# Swapping side chains on a minibinder for a putative quinol monooxygenase

Our target is a putative quinol monooxygenase from Altererythrobacter, possibly just one domain of it. The site combines a helical surface with a neighboring loop and strands, and we approach it with a helical minibinder of 94 residues.

The target sequence: MIIVMGYIGLPAAEQDKAMEAISALVSATRQEVGCISYSFARDLLDPDIVRISEEWASEDALKAHGQQPHMAEFGKVAATLGITARALNRYVAGDGVPI

The starting binder: GDPELDRLAELFAQILFNGPPDSEERQAVIRRAIRLLRERLRRVEESGSGADAAAEEARLARNLIAAYERLLETGEEAPAFAAARDFFRFVRSQ

Folding the sequences together gives this model.
């Protein structure tokens, strides 16, 4: 399993403008083969941070995700947003165990 | 629209949201974006030096190329985000 985790810096005003595009991206991504989970979330204590969490069944699934049409559609919106920072990592992980 | 601009935006999104599994593949995506921007810049500069919009697009394209080159050399991402925002906002407003 592959975990992608981290955040982007995105001013709160840009988040509101991006909401329709984010919703479309998340909805389409959750339908992809090998997508276990996929989320963008507002940081409760820093309004200019969007937290990103993803779980993929394989490296191939994650690679295929980057080539999807909905990624390109989101890219058109994202390219015009005032993103200030990016801190995303991928991790190779075993199956999750409830805690 | 502008298929080349859409392709440039797609490459930007690949760099931001779905970084390649290794640095070689990521560098290839960045180099492809630079190559496409240089081709676009050449055509903009050949079309005429007197138009304000063409001059501004050329300036912003050079800034984005330089930011991507800096990303390749140092790994520093912030200049690329700023330069991409300015370039894409300008060209889409035309």
């Amino acid at each position: 399993m592959i975990i992608v985790m981290g955040y982007i810096g995105l001013p709160a005003a840009e988040q509101d403008k991006a909401m329709e595009a984010i919703s479309a991206l998340v909805s389409a991504t959750r339908q992809e083969v090998g997508c276990i989970s996929y989320s963008f979330a507002r940081d409760l204590l820093d309004p200019d941070i969007v937290r990103i969490s993803e779980e993929w069944a394989s490296e191939d699934a994650l690679k295929a995700h980057g080539q999807q049409p909905h990624m390109a559609e989101f890219g058109k919106v994202a390219a015009t947003l005032g993103i200030t920072a990016r801190a995303l990592n991928r991790y190779v992980a075993g199956d999750g165990v409830p805690i | 629209g502008d298929p080349e601009l859409d392709r440039l935006a797609e490459l930007f999104a690949q760099i931001l949201f779905n970084g390649p599994p290794d640095s070689e593949e990521r560098q290839a995506v960045i180099r492809r974006a630079i190559r496409l921007l240089r081709e676009r810049l050449r055509r903009v500069e050949e079309s005429g030096s007197g138009a304000d919009a063409a001059a501004e697009e050329a300036r912003l394209a050079r800034n984005l190329i330089a930011a991507y080159e800096r990303l390749l050399e140092t790994g520093e991402e912030a200049p690329a985000f700023a330069a991409a925002r300015d370039f894409f906002r300008f060209v889409r407003s035309q």

Every structure here is modelled, and every verdict on binding is a prediction from those models, not a measurement. We compare each variant with the parent, meaning the best design so far.

## E77Q

We begin with binder Glu77, which forms a salt bridge with target Arg86. Judged against the parent, the E77Q variant's predicted hold is neither firmer nor looser. The glutamine hydrogen-bonds to Arg86's backbone, perhaps making up for the lost charge pair. We keep the glutamate.

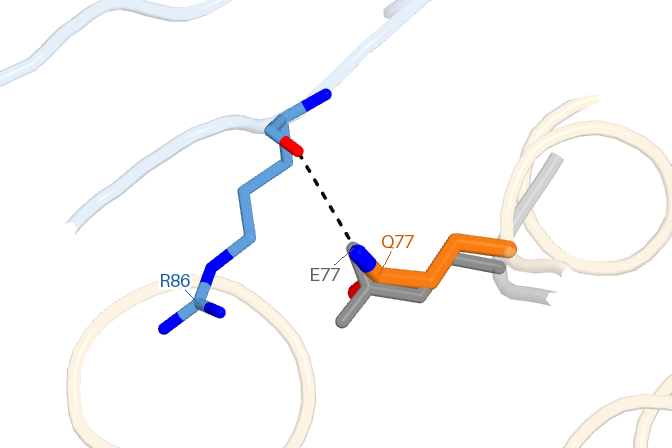
E77Q beside target Arg86, with the old side chain gray, the new one orange and target residues blue. Throughout, dashed lines are the polar contacts of just the one model drawn; the text counts only contacts that most of the models share.

## A9D and L16V

Binder Ala9 rests on target Lys76, while binder Leu16 lies against target Arg86 and bonds to it through the backbone. With A9D and L16V, the modelled grip stays about the same, and so the parent stands. Asp9 adds contact with target Gly75, and Val16 keeps only the backbone bond. New packing elsewhere, including binder Phe17 on target Ile8, may compensate.

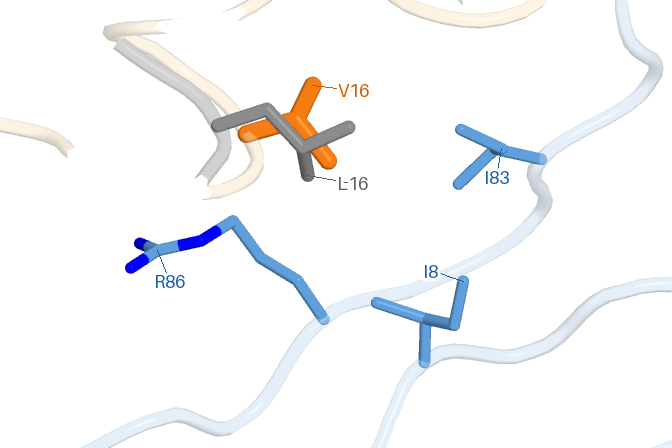
L16V with target Ile8, Ile83 and Arg86.

## Q14E

Binder Gln14 only grazes target Gly66. The Q14E form is predicted to perform on a par with the parent. The glutamate finds no lasting partner, so there seems little to gain or lose, and we leave it behind.

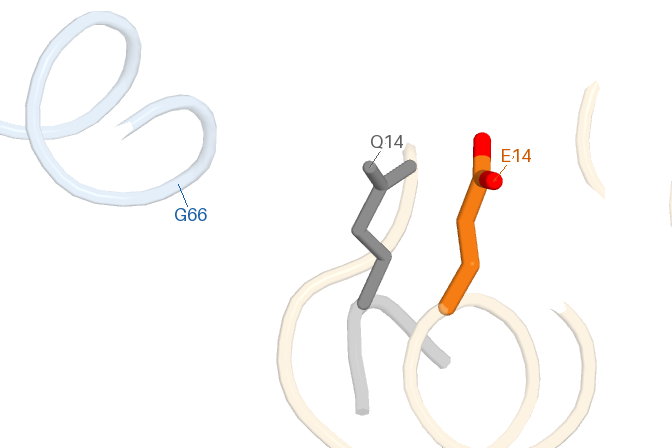
Q14E near target Gly66.

## A13N

Binder Ala13 just brushes target Met71 and Gly75. Following A13N, computed binding is essentially unaltered. Asparagine settles against Gly75, apparently too little to matter, and the parent stays.

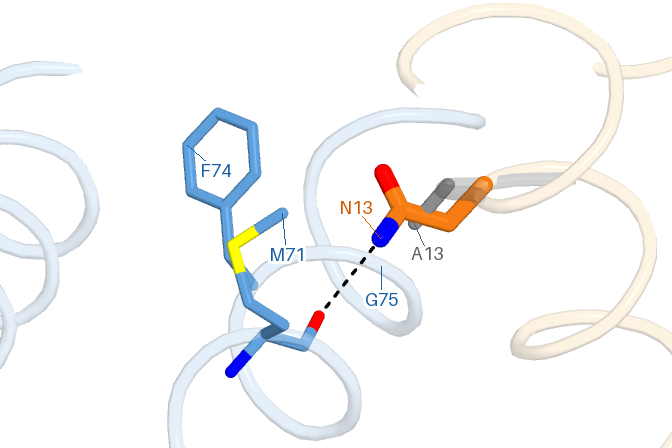
A13N with target Met71, Phe74 and Gly75.

## D6E, L16Q and R89E

Binder Asp6 pairs with target Lys76, and binder Leu16 leans on target Arg86. Binder Arg89 forms a salt bridge with target Glu14 and a hydrogen bond to target Thr80's backbone. We evaluate D6E, L16Q and R89E together, and the result is a far looser predicted binder, which we drop.

The model cannot place it reliably. Glu89 could repel target Glu14, and Gln16 gives up a hydrophobic side chain, but we cannot separate these effects.

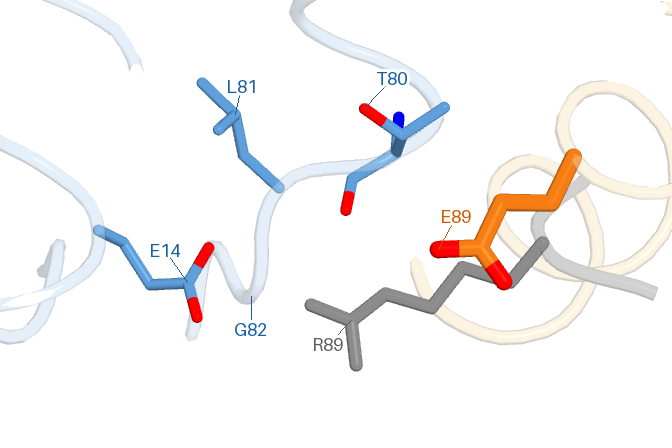
R89E with target Glu14, Thr80, Leu81 and Gly82.

## D6F and N18Q

Binder Asp6 has its salt bridge to target Lys76, while binder Asn18 touches target Gly66 and bonds to target Leu62's backbone. With D6F and N18Q, the predicted hold is about as firm as the parent's. Phe6 lies against Lys76, and Gln18 bonds to the backbones of Leu62 and Gly66, possibly offsetting the missing salt bridge. Neither swap is kept.

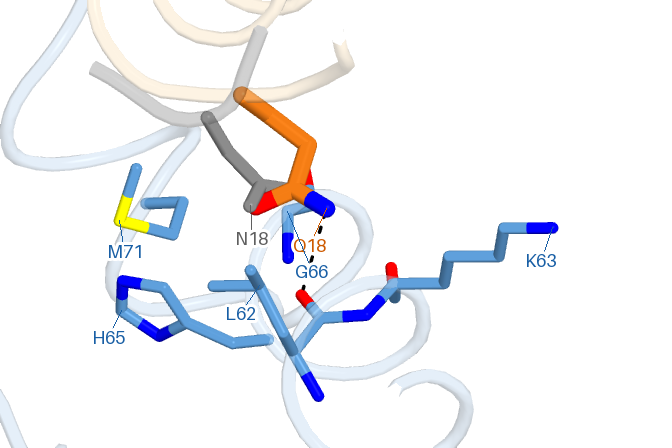
N18Q with target Leu62, Lys63, His65, Gly66 and Met71.

## A13Q and N18S

Binder Ala13 hardly reaches target Met71 and Gly75, and binder Asn18 engages target Leu62 and Gly66. We alter the binder by A13Q and N18S, and its modelled grip tightens. This becomes the parent.

Gln13 now lies against both Met71 and Gly75, while binder Ser18 and Gly19 make backbone hydrogen bonds to target Arg86. Glutamine may span a gap that asparagine only partly filled, though the rearranged loop could matter as much.

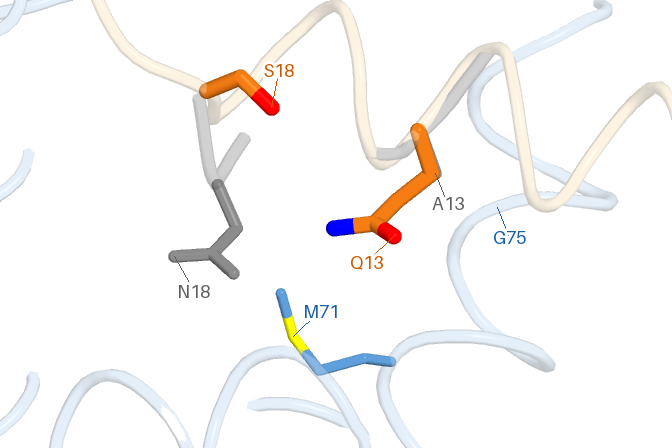
A13Q and N18S with target Met71 and Gly75, the old binder superimposed on the new pose.

## R89Q

Binder Arg89 pairs with target Glu14 and bonds to target Thr80, but also sits near the positive target Lys17. The R89Q form is expected to perform on a par with the parent. Glutamine keeps the Thr80 contacts and sheds both an attraction and a repulsion, which may cancel. Arginine stays.

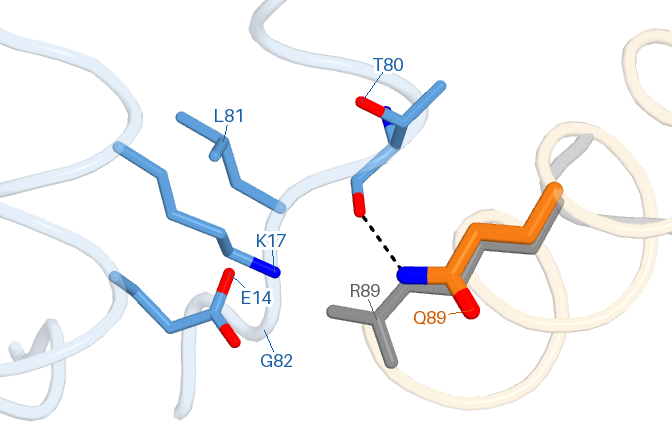
R89Q with target Glu14, Lys17, Thr80, Leu81 and Gly82.

## R26N, A84S and R92H

Binder Arg26 sits near the like charge of target Arg86, binder Ala84 grazes target Ala79, and binder Arg92 rests on target Lys76. Following R26N, A84S and R92H, predicted binding is enhanced, and we carry all three forward.

The new side chains touch little, although binder Phe88 gains contact with target Thr80. Removing positive charge near Arg86 and Lys76 plausibly helps, but no single swap can claim the credit.

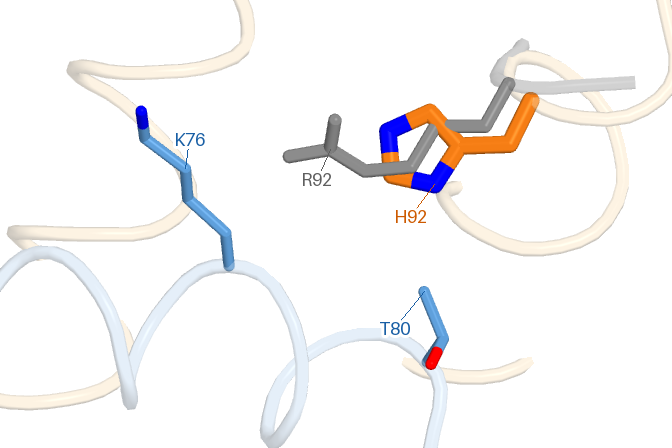
R92H with target Lys76 and Thr80.

## A9V and E10T

Binder Ala9 and Glu10 sit against target Lys76 and Ala72, respectively. Evaluating A9V with E10T gives a far looser predicted binder, so the parent stands. Val9 touches target Gly75 and Lys76, Thr10 loses Ala72, and binder Asp6 no longer packs against Lys76. Both newcomers branch close to the backbone, which helices tend to disfavor.

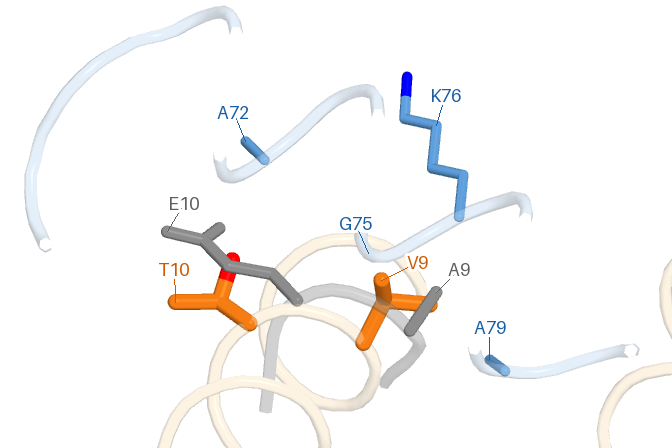
A9V and E10T with target Ala72, Gly75, Lys76 and Ala79.

## F81N

Binder Phe81 covers target Ile83, Ala85 and Arg86. Judged against the parent, the F81N variant's predicted hold is far looser. Asparagine scarcely reaches Ile83, and a small polar group probably cannot replace a broad ring over this largely nonpolar patch. We keep phenylalanine.

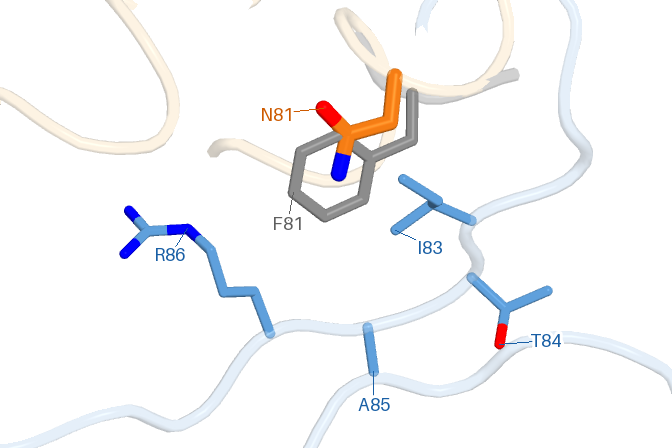
F81N with target Ile83, Thr84, Ala85 and Arg86.

## E10D

Binder Glu10 lies against target Ala72. We shorten it by E10D, and the computed grip tightens, giving us a new parent. Aspartate touches the same alanine, and binder Phe88 loses target Thr80, so the contacts do not explain the gain.

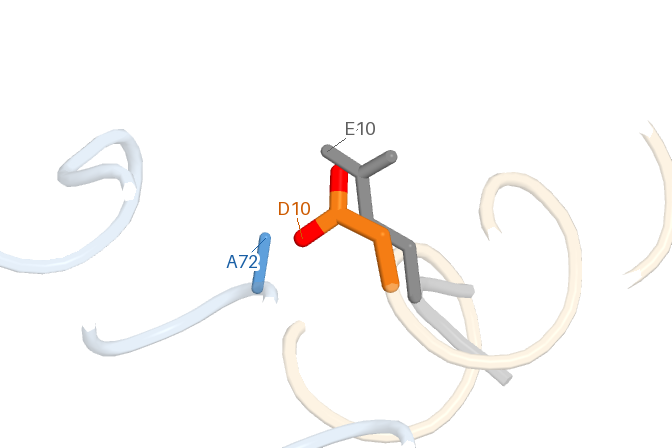
E10D beside target Ala72.

## L16F

Binder Leu16 leans on target Arg86 and bonds to it through the backbone. The L16F form is predicted to perform better than the parent, and takes its place.

Phe16 preserves both interactions, while neighboring binder Phe17 trades target Leu88 for target Ile8 and Ile83. The ring may suit arginine's flat, charged group, or help seat Phe17 among those hydrophobic residues.

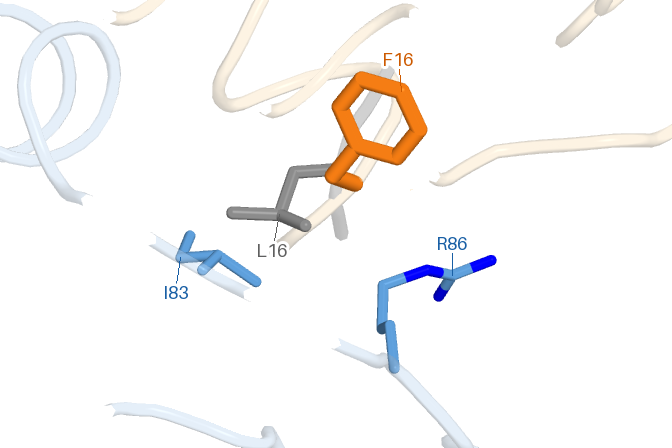
L16F with target Ile83 and Arg86.

## Q13S and Q14R

By now, binder Gln13 bonds to target Gly66's backbone as well as touching target Met71 and Gly75. Binder Gln14 skims target Gly66 and Gln67. Following Q13S and Q14R, modelled binding is reduced, and we keep neither.

Ser13 bonds to Met71's backbone but loses the packing, and Arg14 only brushes Gly66. Serine's short reach is a likely cause, though the added charge may contribute.

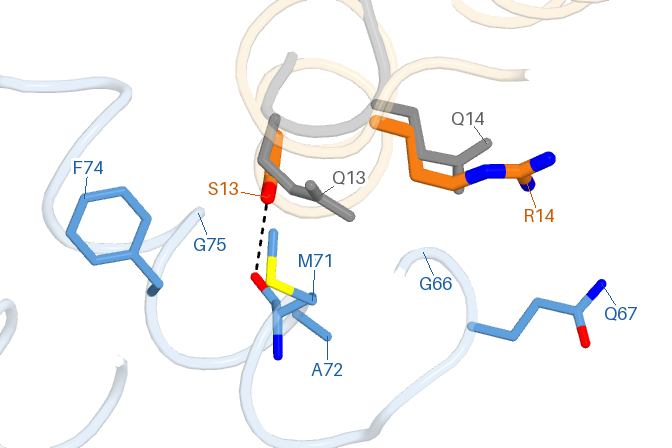
Q13S and Q14R with target Gly66, Gln67, Met71, Ala72, Phe74 and Gly75.

## A9I and F16Y

Binder Ala9 meets target Lys76, and binder Phe16 meets target Arg86. With A9I and F16Y under evaluation, the result is a far looser predicted binder, and we set it aside.

Ile9 contacts target Gly75 and Lys76, while binder Asp6 and Asp10 lose target Lys76 and Ala72. Tyr16 retains only its backbone bond. Isoleucine may wedge the helices apart, but tyrosine could share the blame.

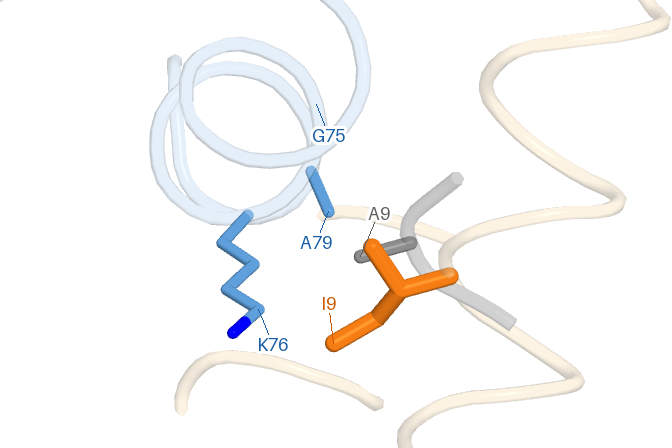
A9I with target Gly75, Lys76 and Ala79.

## F12I

Binder Phe12 lies across target Ala78 and Ala79. Judged against the parent, the F12I variant's expected hold is far looser. Isoleucine hardly reaches Ala79, and binder Glu25 loses its salt bridge to target Lys63. Being hydrophobic seems insufficient here without the ring's reach and flat face, so phenylalanine stays.

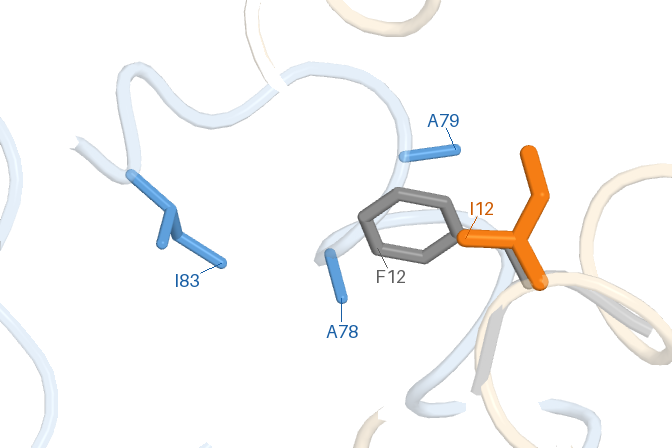
F12I with target Ala78, Ala79 and Ile83.

## P3E, A9L and Q13G

Binder Pro3 has no regular target contact, binder Ala9 touches target Lys76, and binder Gln13 engages target Gly66, Met71 and Gly75. We alter the binder by P3E, A9L and Q13G, and its predicted grip loosens greatly. The parent stands.

Leu9 still touches Lys76, but neither Glu3 nor Gly13 finds a partner, and binder Asp10, Phe17 and Phe81 all lose contacts. Glycine removes the glutamine's interactions and may weaken the helix, while leucine may crowd the interface.

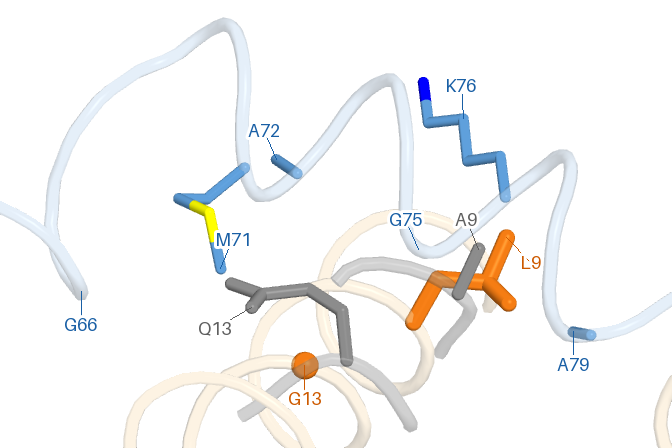
A9L and Q13G with target Gly66, Met71, Ala72, Gly75, Lys76 and Ala79.

## Q13S, F16W and E25R

Binder Gln13 spans target Gly66, Met71 and Gly75, binder Phe16 rests on target Arg86, and binder Glu25 pairs with target Lys63. The form carrying Q13S, F16W and E25R is predicted to perform far worse than the parent, and is discarded.

Ser13 again bonds only to Met71's backbone, Trp16 keeps the Arg86 contacts, and Arg25 has no partner. Losing both the glutamine's packing and the salt bridge could explain the drop, though tryptophan's bulk remains a suspect.

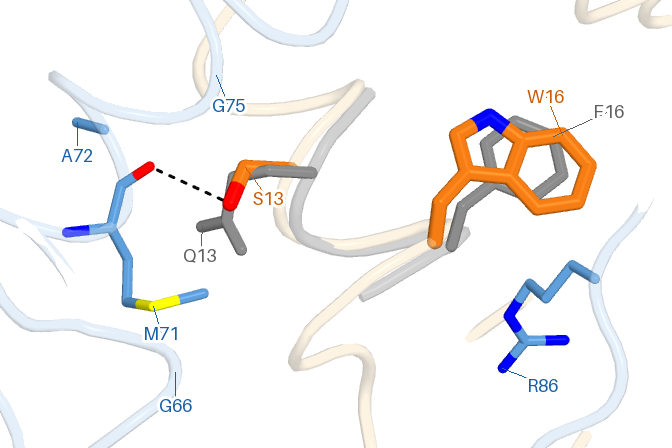
Q13S and F16W with target Gly66, Met71, Ala72, Gly75 and Arg86.

## What this target wants

The best design carries E10D, A13Q, L16F, N18S, R26N, A84S and R92H. It is predicted to bind far better than the starting binder, with a confidently modelled interface.

Its sequence: GDPELDRLADLFQQIFFSGPPDSEENQAVIRRAIRLLRERLRRVEESGSGADAAAEEARLARNLIAAYERLLETGEEAPAFAASRDFFRFVHSQ

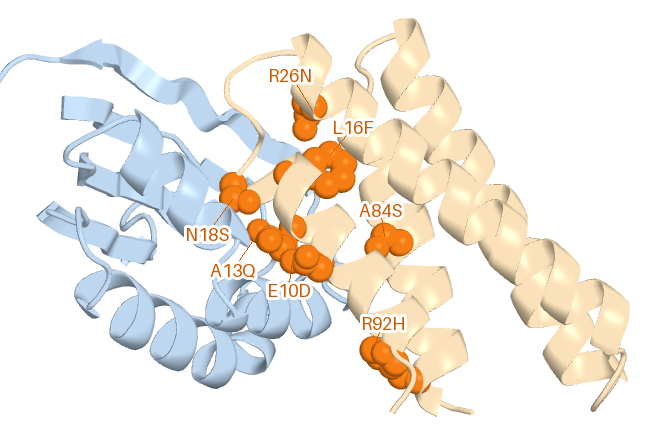
The whole final complex, with the target pale blue, the binder pale orange and side chains that differ from the start as orange spheres.

The predictions favor aromatic rings on the binder's first and fourth helices. Single swaps support Phe12 over target Ala78 and Ala79, Phe16 against target Arg86, and Phe81 across target Ile83, Ala85 and Arg86. Binder Phe17 and Phe88 add nonpolar contact, though neither is tested.

Around these rings, the models prefer aspartate to glutamate at binder position 10. Grouped swaps suggest a long polar side chain at 13, reaching target Gly66, Met71 and Gly75, and less positive charge at 26 and 92. Binder Asp6, Glu25, Glu77 and Arg89 supply salt bridges, although glutamine is predicted to serve about as well at 77 or 89.

The clearest thing to avoid, on these predictions, is losing the ring at binder position 12 or 81. More tentatively, because the swaps come in combination, we should avoid larger hydrophobic residues at 9, serine or glycine at 13, tyrosine or tryptophan at 16, and reversed charges at 25 or 89.